Substitutions in a nanobody designed against an RraA family protein

The target was an RraA family protein from Aliarcobacter butzleri, with the sequence: MVTLKLDKSNWQLLEILRDEDGEGKIVVVDNSEEFFGVVGDKLMTFAKNNNWKAIILNGYVRDIDETKNIDVGLFAIGTCPLRNFEKTESFRDVKLNFGGVTFNSGDYLYADNDGVIVSKDKLL

The starting nanobody, numbered sequentially along its chain, was: QVQLQESGGGLVQAGGSLRLSCAASGNTSGIDQWGWYRQAPGKEREFVAGIKDDYTIYADSVKGRFTISRDNAKNTVYLQMNSLKPEDTAVYYCAAARKYEFDAYWGQGTQVTVSS

Backbone model:
């Protein structure tokens, strides 16, 4: 998994999803529940094109009518149609804590309808 | 290729009101979101209010006091600022973007000064 801490702006998330090979990987994004849409149909399209498995977002999504048709897992706390225009500092590969789970970059995440399990080692 | 110009700033006493205007010119087709930001001396620029279609959001510090609105016919957005406080003193910037353009267009800003 790749971890990312945002502050209301998604431009580094865009770069990761657009420019990196996502095969076998997920992105875990903490936007501290800020009420701005940080994932929309453009970012989901980049995620699909680069084979990202899923995005787990402590934050809000936009363009839900379009994004629900893109075959990439998307977990978020709600929707907000507006985005922040200010390019703010963000931090990759940092430890994240939300939803009662700790996320570290390079760890393995397993998710189903019942919850999320994070492991330091790959499970079969 | 979009220019934004703010107006309506000035000096006002605490508890007073101001209305800011932002006019867009150039190729304005496709702009889908507008916003107001502000920057106080020595601080980073912060979000104040945003509008997309009928949906509006506000920073917590201005909720109930500020209202963003849009005149579709004039490519103009407004910020009505009521019950002004000294901490509202800042340069206020208008911003706008198209849906698929990541970068926004920014105005040059207008000074608002609230005296106690």
């Amino acid at each position: 998994m790749v971890t990312l801490k945002l502050d209301k702006s998604n431009w580094q998330l865009l770069e990761i999803l657009r420019d990196e090979d996502g095969e076998g990987k997920i992105v875990v994004v903490d936007n501290s529940e800020e009420f701005f849409g940080v994932v929309g149909d453009k970012l989901m399209t980049f995620a699909k094109n680069n084979n990202w498995k899923a995005i787990i977002l402590n934050g809000y999504v936009r363009d839900i009518d379009e994004t629900k048709n893109i075959d990439v897992g998307l977990f978020a706390i709600g929707t907000c149609p507006l985005r922040n225009f200010e390019k703010t500092e963000s931090f990759r590969d940092v430890k994240l804590n939300f939803g009662g789970v700790t996320f570290n970059s390079g760890d393995y995440l397993y998710a189903d309808n019942d919850g999320v399990i994070v492991s330091k080692d790959k499970l079969l | 290729q979009v220019q934004l110009q703010e107006s309506g700033g000035g000096l006002v006493q605490a508890g007073g009101s101001l209305r800011l205007s932002c006019a867009a010119s150039g190729n304005t087709s496709g702009i889908d979101q507008w916003g107001w930001y502000r920057q106080a001396p020595g601080k980073e620029r912060e979000f104040v209010a945003g509008i997309k279609d009928d949906y509006t959001i506000y920073a917590d510090s201005v909720k109930g006091r500020f209202t963003i609105s849009r005149d579709n016919a004039k490519n103009t957005v407004y910020l009505q600022m009521n019950s002004l406080k000294p901490e509202d003193t800042a340069v206020y910037y208008c911003a706008a973007a198209r849906k698929y353009e990541f970068d926004a267009y920014w105005g040059q800003g207008t000074q608002v000064t609230v005296s106690s």

All structures and effects on binding described here were computed, and none was measured.

The first trial introduced p.Tyr55Phe in CDR2 with p.Glu101Gln and p.Ala104Gln in CDR3. In the starting design, the initial baseline, binder Tyr55 lay against target Pro81, the Glu101 backbone hydrogen-bonded to target Arg83, and Ala104 touched target Phe85. The set was predicted to destabilize the complex and was dropped. The variant could not be placed reliably, leaving the cause unresolved.

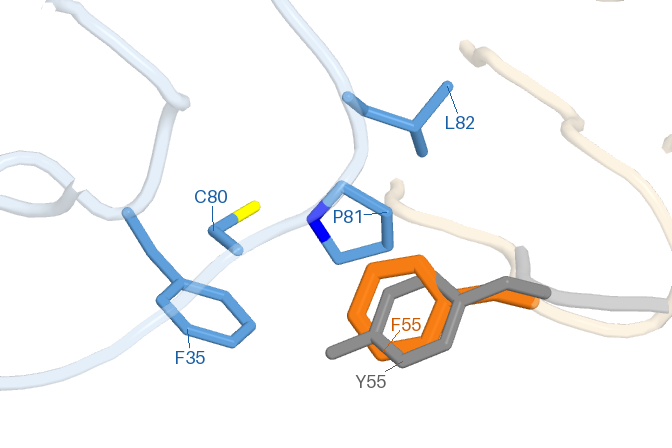
Substitution p.Tyr55Phe near target Phe35, Pro81 and Leu82, with the old side chain gray, the new one orange and target residues blue. Only one of the repeated predictions is pictured each time, with dashes for its possible hydrogen bonds; the text follows the consensus of the predictions, so the two can differ.

Trial 2 altered CDR3 through p.Tyr100Asn, p.Glu101Ile and p.Asp103Ser. Besides the backbone bond from Glu101, this stretch of the binder engaged target Asp41 and Lys42 through Tyr100, and formed a salt bridge from Asp103 to target Lys87. Strong destabilization was predicted, and the baseline stood. Loss of these polar contacts may have contributed, but no dependable binding geometry emerged.

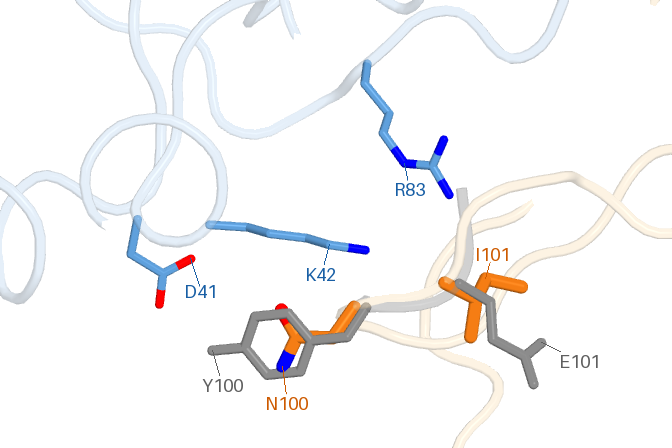
Substitutions p.Tyr100Asn and p.Glu101Ile, laid onto the earlier pose, with target Asp41, Lys42 and Arg83.

Trial 3 combined p.Lys52Tyr and p.Tyr55Ser in CDR2 with p.Phe102Val in CDR3. Binder Lys52 had touched target Pro81 and Leu82, bonding to the Pro81 backbone beside Tyr55, while Phe102 rested on target Asn10, Trp11 and Lys87. This variant was predicted to destabilize the complex severely and was discarded. Its position on the target was too uncertain to reveal why.

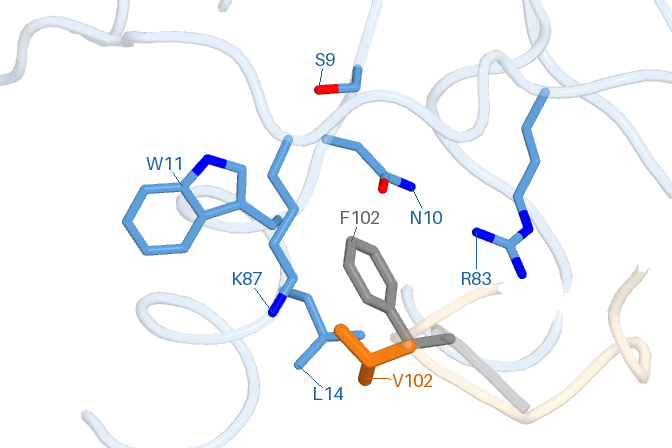
Substitution p.Phe102Val with target Asn10, Trp11, Arg83 and Lys87.

In trial 4, p.Lys52Arg and p.Tyr55Phe changed the binder residues lying on target Pro81, and p.Glu101Thr changed one whose backbone bonded to target Arg83. Together they were predicted to stabilize the complex, and they entered the baseline. Those contacts survived, and Arg52 added a salt bridge to target Asp63 despite approaching the like-charged Arg62, which itself paired with binder Asp32. The longer reach of arginine plausibly helped, although no substitution was tested alone.

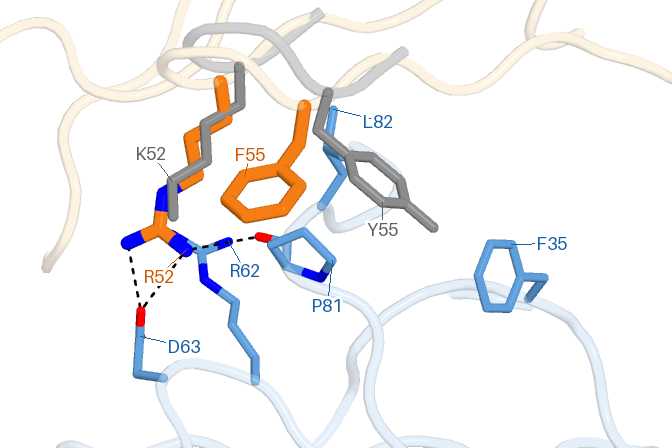
Substitutions p.Lys52Arg and p.Tyr55Phe with target Arg62, Asp63, Pro81 and Leu82.

Trial 5 comprised p.Arg52Gly, p.Tyr100Phe and p.Phe102Ser. Binder Arg52 had bridged to target Asp63, Tyr100 had hydrogen-bonded to target Asp41, and Phe102 had covered target Ser9, Trp11 and Lys87. The prediction was a less stable complex, so none was kept. Gly52 made no lasting contact, Phe100 retained only a backbone bond to target Lys42, and Ser102 touched only Trp11. The combined loss of polar contacts and packing was the likely cost.

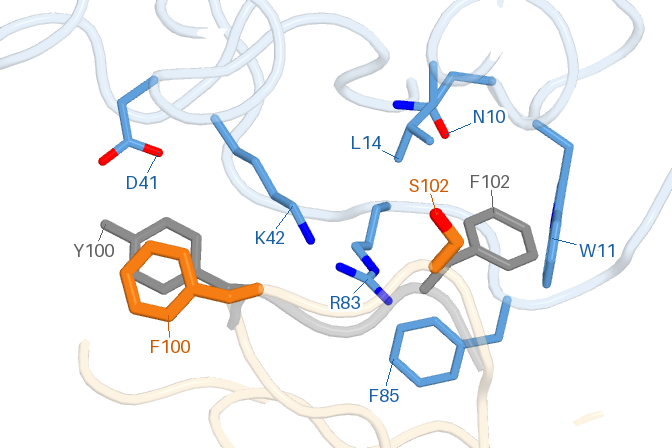
Substitutions p.Phe102Ser and p.Tyr100Phe with target Trp11, Asp41 and Lys42.

Trial 6 replaced the same CDR3 aromatics, which faced target Asp41 and Trp11 respectively, through p.Tyr100Gly and p.Phe102Thr. The pair was predicted to destabilize the complex and was set aside. Gly100 only grazed target Lys42, while Thr102 settled against target Trp11, Leu14 and Lys42. The salt bridges from binder Asp32 and Asp103 disappeared, and the new packing apparently did not make up for the losses.

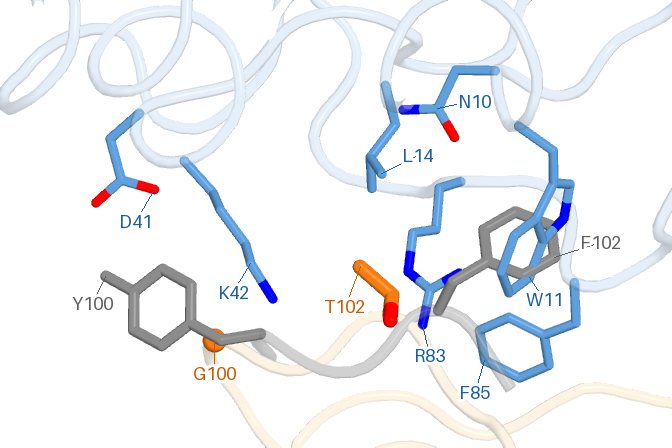
Substitutions p.Phe102Thr and p.Tyr100Gly with target Trp11, Leu14, Asp41 and Lys42.

Trial 7 paired p.Asp54Gly, at a CDR2 position without persistent target contact, with p.Ala97Glu, where the CDR3 alanine touched target Phe85. Destabilization was predicted, and the baseline was unchanged. Glu97 formed salt bridges with target Arg62 and Arg83, but binder Asp32 lost its bridge to Arg62 and Tyr100 lost its hydrogen bonds. These losses, or greater CDR2 flexibility from glycine, may have outweighed the new charge pairing.

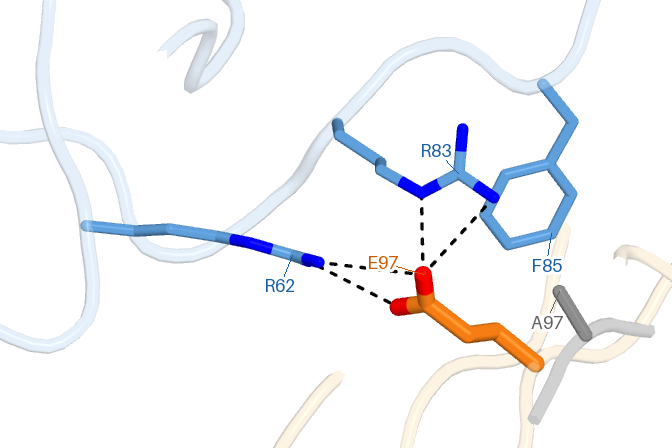
Substitution p.Ala97Glu with target Arg62, Arg83 and Phe85.

Trial 8 brought together p.Ala97Glu, p.Phe102Thr and p.Ala104Pro. Both binder alanines had touched target Phe85, and Phe102 had lain on target Ser9, Trp11 and Lys87. The combination was predicted to stabilize the complex and became the baseline. Glu97 again bridged to target Arg62 and Arg83, Thr102 fitted against the helical target residues Leu14, Lys42 and Phe46, and Pro104 contacted Trp11 as well as Phe85. Since Glu97 and Thr102 had each appeared in a less favorable variant, their value probably depended on context, perhaps on proline stiffening the loop.

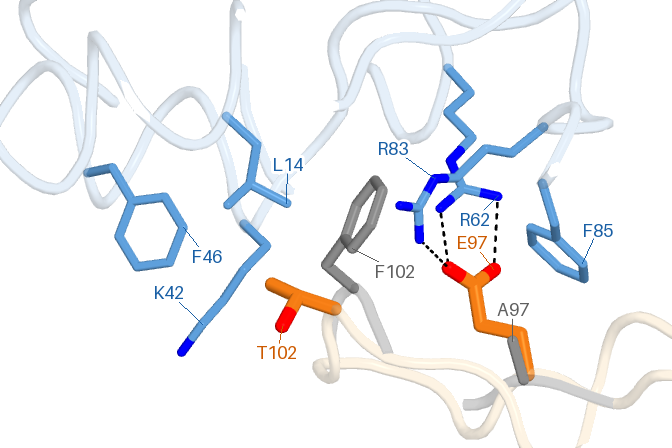
Substitutions p.Phe102Thr and p.Ala97Glu, with the old binder laid onto the new pose, near target Leu14, Phe46, Arg62 and Arg83.

Trial 9 tested p.Glu97Ala, p.Tyr100Leu and p.Asp103Leu. Binder Glu97 paired with the target arginines, Tyr100 now merely rested on target Asp41, and Asp103 skimmed target Trp11. A large loss of stability was predicted, and the variant was abandoned. Leu103 packed against Trp11 and Leu100 scarcely reached target Lys42, while Ala97 kept only its Phe85 contact. Leaving Arg62 and Arg83 without their acidic partner was a likely cause.

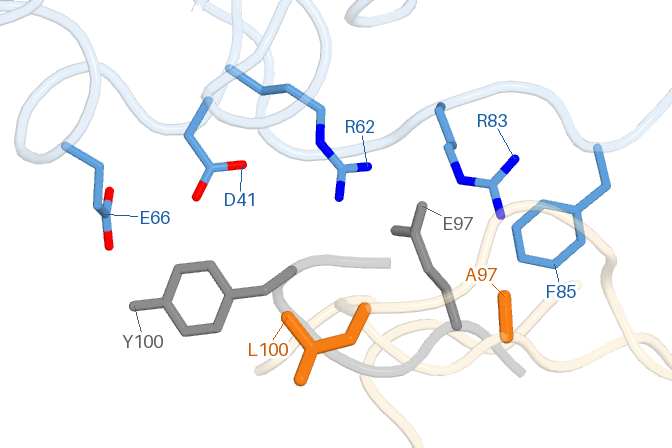
Substitutions p.Glu97Ala and p.Tyr100Leu with target Asp41, Arg62, Arg83 and Phe85.

Trial 10 introduced p.Gln33Glu in CDR1, p.Ile57Arg in CDR2 and p.Thr102Ser. Binder Gln33 had hydrogen-bonded to target Arg62 and the Arg83 backbone, Ile57 had lain on target Phe35, Phe36 and Leu82, and Thr102 on Leu14, Lys42 and Phe46. These changes were predicted to destabilize the complex and were not retained. Glu33 gained a salt bridge to Arg62 and Arg57 bonded to the Phe35 backbone, but Arg57 left Leu82 and Ser102 made only glancing contacts. Nonpolar packing seemed to matter more than the polar gains.

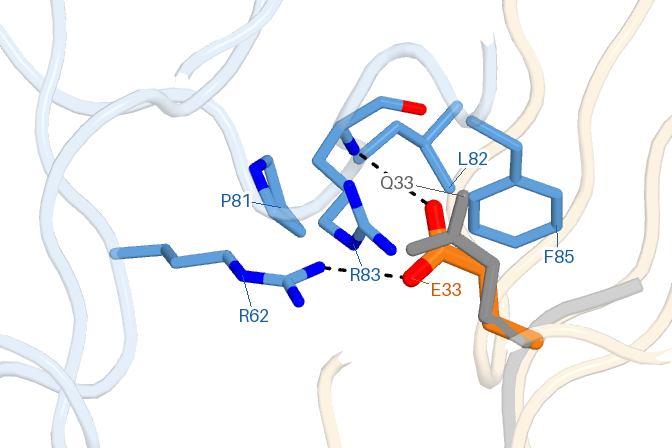
Substitution p.Gln33Glu with target Arg62, Leu82, Arg83 and Phe85.

Trial 11 joined p.Ile57Leu, on the target's Phe35, Phe36 and Leu82 patch, to p.Tyr100Gly, which removed the ring resting on target Asp41. Predicted to stabilize the complex, both passed into the baseline. Leu57 touched the same residues as isoleucine, and Gly100 only brushed target Lys42, so the contacts did not explain the gain. Tyr100 had already lost its hydrogen bonds and may have been more dispensable than in trial 6.

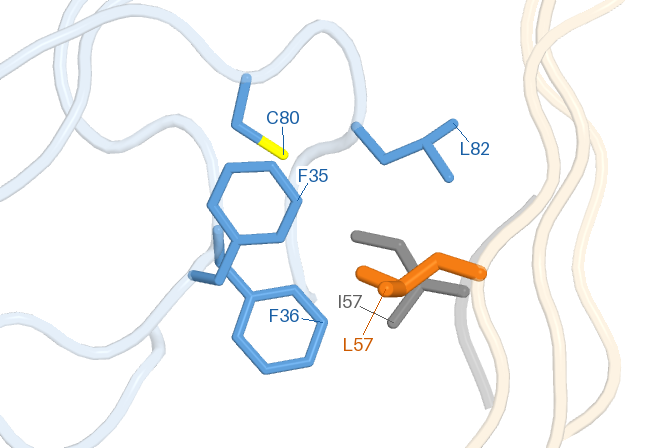
Substitution p.Ile57Leu with target Phe35, Phe36 and Leu82.

Trial 12 consisted of p.Ile51Val, p.Leu57Arg and p.Pro104Ala. Binder Ile51 in CDR2 hardly reached target Leu82, Leu57 covered the neighboring hydrophobic patch, and Pro104 contacted target Trp11 and Phe85. The complex was predicted to be destabilized, and the baseline held. Val51 and Ala104 preserved the earlier contacts, whereas Arg57 again bonded to the Phe35 backbone and lost Leu82, as did binder Arg52. As in trial 10, a charged side chain appeared poorly suited to this patch.

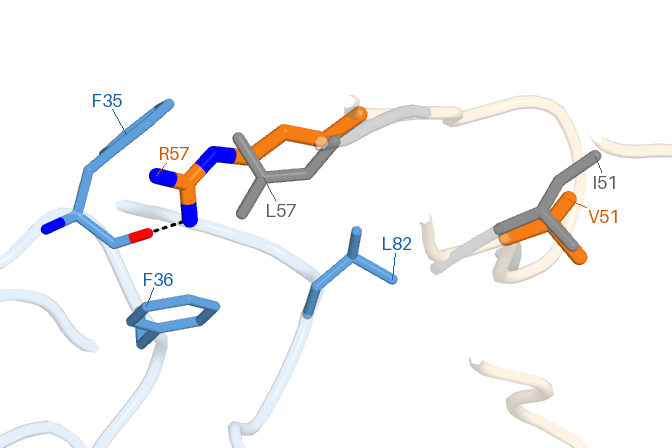
Substitutions p.Leu57Arg and p.Ile51Val with target Phe35, Phe36 and Leu82.

In trial 13, p.Ile51Arg and p.Gly100Ile altered binder residues at the fringes of target Leu82 and Lys42, and p.Ala95Pro altered a CDR3 residue touching target Phe85. They too were predicted to destabilize the complex and were dropped. Their own contacts were unchanged, but binder Lys99 lost its salt bridge to target Glu66 and Thr102 left target Phe46, suggesting an indirect disturbance of CDR3.

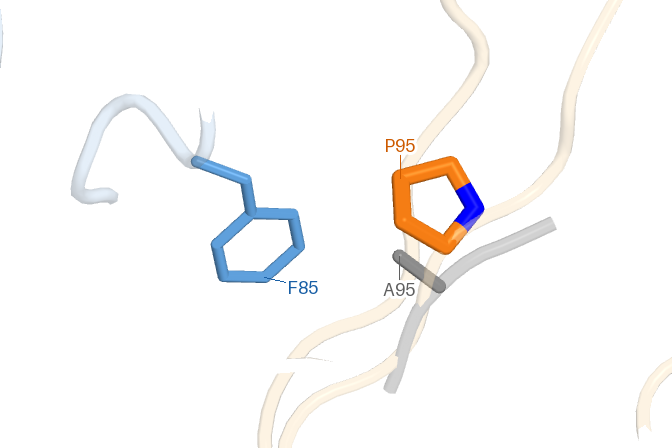
Substitution p.Ala95Pro with target Phe85.

Trial 14 restored starting residues through p.Arg52Lys, p.Phe55Tyr and p.Glu97Ala. Binder Arg52 had bridged to target Asp63, Phe55 by now touched target Phe35, Pro81 and Leu82, and Glu97 held Arg62 and Arg83. Marked destabilization was predicted, and the reversions were rejected. Lys52 kept the Asp63 bridge, but Tyr55 lost Phe35, Ala97 could not pair with the arginines, and Thr102 left target Lys42 and Phe46. The resemblance to trial 9 pointed toward position 97.

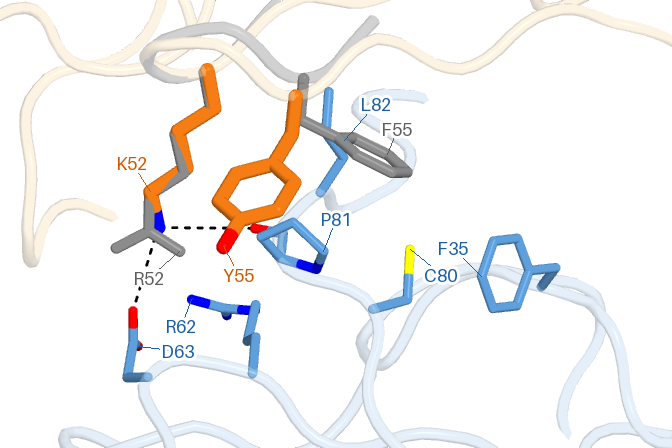
Substitutions p.Arg52Lys and p.Phe55Tyr with target Phe35, Asp63, Pro81 and Leu82.

Trial 15 applied p.Ile51Val at the edge of target Leu82, p.Glu97Val opposite the target arginines, and p.Pro104Ile against target Trp11 and Phe85. The set was predicted to destabilize the complex greatly and went no further. Val51 and Ile104 kept their predecessors' contacts, but Val97 touched only Phe85, and binder Lys99 and Thr102 parted from target Glu66 and Phe46. Hydrophobic bulk seemed unable to replace the charge at position 97.

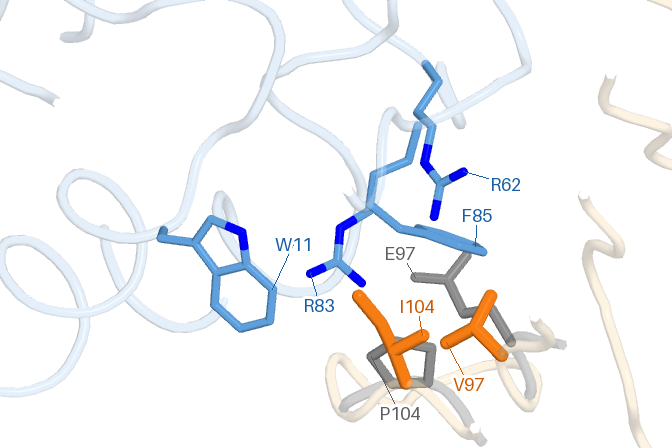
Substitutions p.Pro104Ile and p.Glu97Val with target Trp11, Arg62, Arg83 and Phe85.

Trial 16 combined p.Gly50Met and p.Ile51Leu, at CDR2 positions only marginally in contact with target Leu82, with p.Glu97Ser at the residue bridging target Arg62 and Arg83. A much less stable complex was predicted, leaving the baseline in place. Met50 packed along the target loop from Leu82 to Phe85 and Leu51 stayed peripheral, but Ser97 formed no salt bridge and binder Pro104 lost target Trp11. The added packing apparently could not compensate, and may itself have crowded the interface.

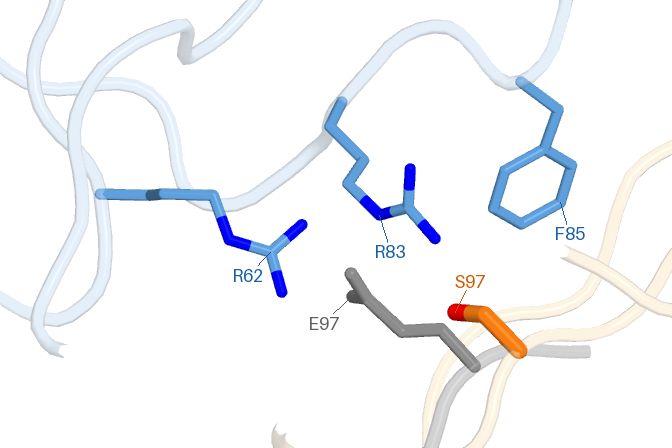
Substitution p.Glu97Ser with target Arg62, Arg83 and Phe85.

Trial 17 introduced p.Gln33Trp, p.Arg52Phe and p.Pro104Leu. Binder Gln33 and Arg52 had made polar contacts with target Arg62 and Asp63 respectively, and with the target loop's backbone, while Pro104 lay on target Trp11 and Phe85. The variant was predicted to destabilize the complex severely and was discarded. No trustworthy arrangement was obtained, so steric clashes and lost hydrogen bonds remained conjectures.

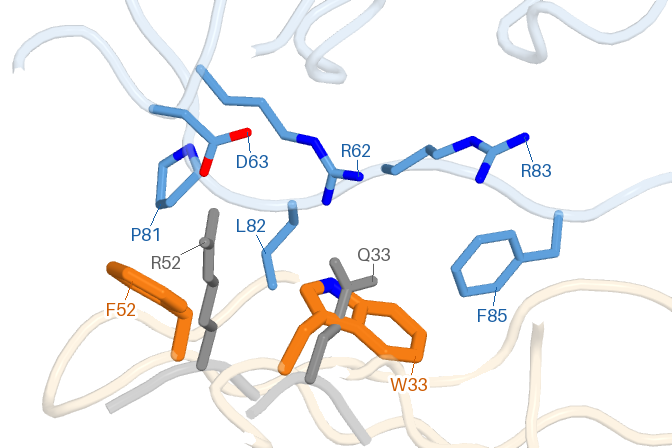
Substitutions p.Gln33Trp and p.Arg52Phe with target Arg62, Asp63, Pro81 and Arg83.

Trial 18 examined p.Gln33Glu, p.Phe55Val and p.Leu57Met. All three original binder residues touched target Leu82, with Gln33 also bonding to Arg62, and Phe55 and Leu57 lying on Phe35. The prediction was destabilization, and none was adopted. Glu33 bridged to Arg62 but left Leu82, Val55 lost Phe35, and Met57 additionally reached target Cys80. Thinner hydrophobic coverage was a possible reason, and an extra acid may have offered little where Glu97 already served Arg62.

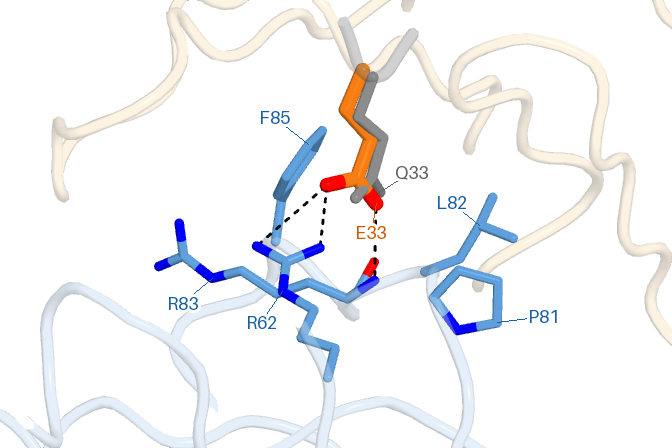
Substitution p.Gln33Glu with target Arg62, Leu82, Arg83 and Phe85.

Trial 19 used p.Arg52Leu and p.Glu97Gln to neutralize the binder residues paired with target Asp63 and with Arg62 and Arg83. This was predicted to destabilize the complex, and the baseline remained. Leu52 only grazed target Pro81 and Leu82, and Gln97 kept just the Phe85 contact. Because glutamine closely matches glutamate in shape, the result was consistent with a need for charge, though the two substitutions were not separated.

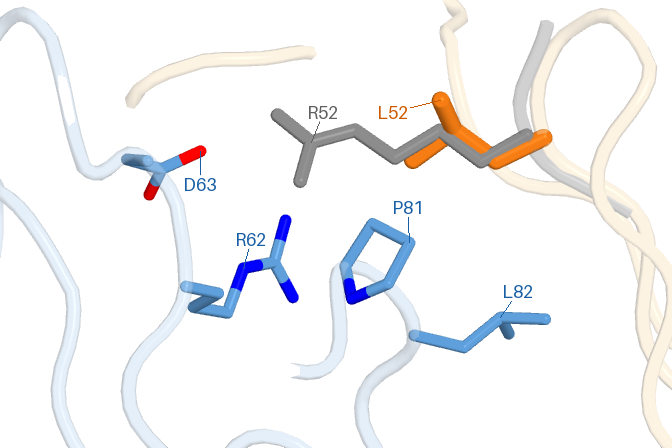
Substitution p.Arg52Leu with target Arg62, Asp63, Pro81 and Leu82.

The best design was that of trial 11, carrying p.Lys52Arg, p.Tyr55Phe, p.Ile57Leu, p.Ala97Glu, p.Tyr100Gly, p.Glu101Thr, p.Phe102Thr and p.Ala104Pro. It was predicted to form a far more stable complex than the starting nanobody, with a confidently modelled interface. Its sequence was: QVQLQESGGGLVQAGGSLRLSCAASGNTSGIDQWGWYRQAPGKEREFVAGIRDDFTLYADSVKGRFTISRDNAKNTVYLQMNSLKPEDTAVYYCAAERKGTTDPYWGQGTQVTVSS

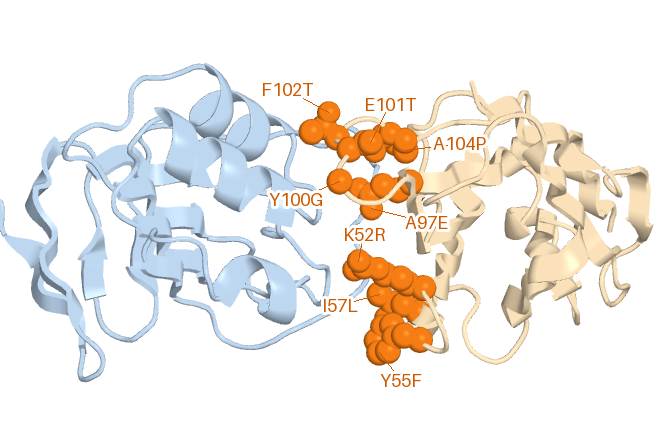
The whole final complex, with the target pale blue, the binder pale orange and side chains that differ from the start as orange spheres.

Overall, the predictions favored a binder that enclosed the target loop from Pro81 to Glu86 while complementing the nearby charges. Target Phe85 was surrounded by binder Gln33, Ala95, Glu97 and Pro104 and by framework Tyr37 and Trp106. The clearest preference was for glutamate at binder position 97, facing target Arg62 and Arg83: once it was established, every variant replacing it was predicted to be less stable, usually by a large margin. Long basic side chains at binder positions 52 and 99 suited target Asp63 and Glu66. Hydrophobic Phe55 and Leu57 suited the patch of target Phe35, Phe36, Pro81 and Leu82, while compact Thr102 and Pro104 fitted against target Leu14, Phe46 and Trp11. Binder position 100 needed no side chain in the final setting.

The predictions disfavored variants with a neutral residue at binder position 97, an uncharged one at 52, arginine at 57, serine at 102, or glutamate or tryptophan in place of Gln33. Because substitutions were always made in groups, these preferences were inferred from recurring patterns and were not established for any residue alone.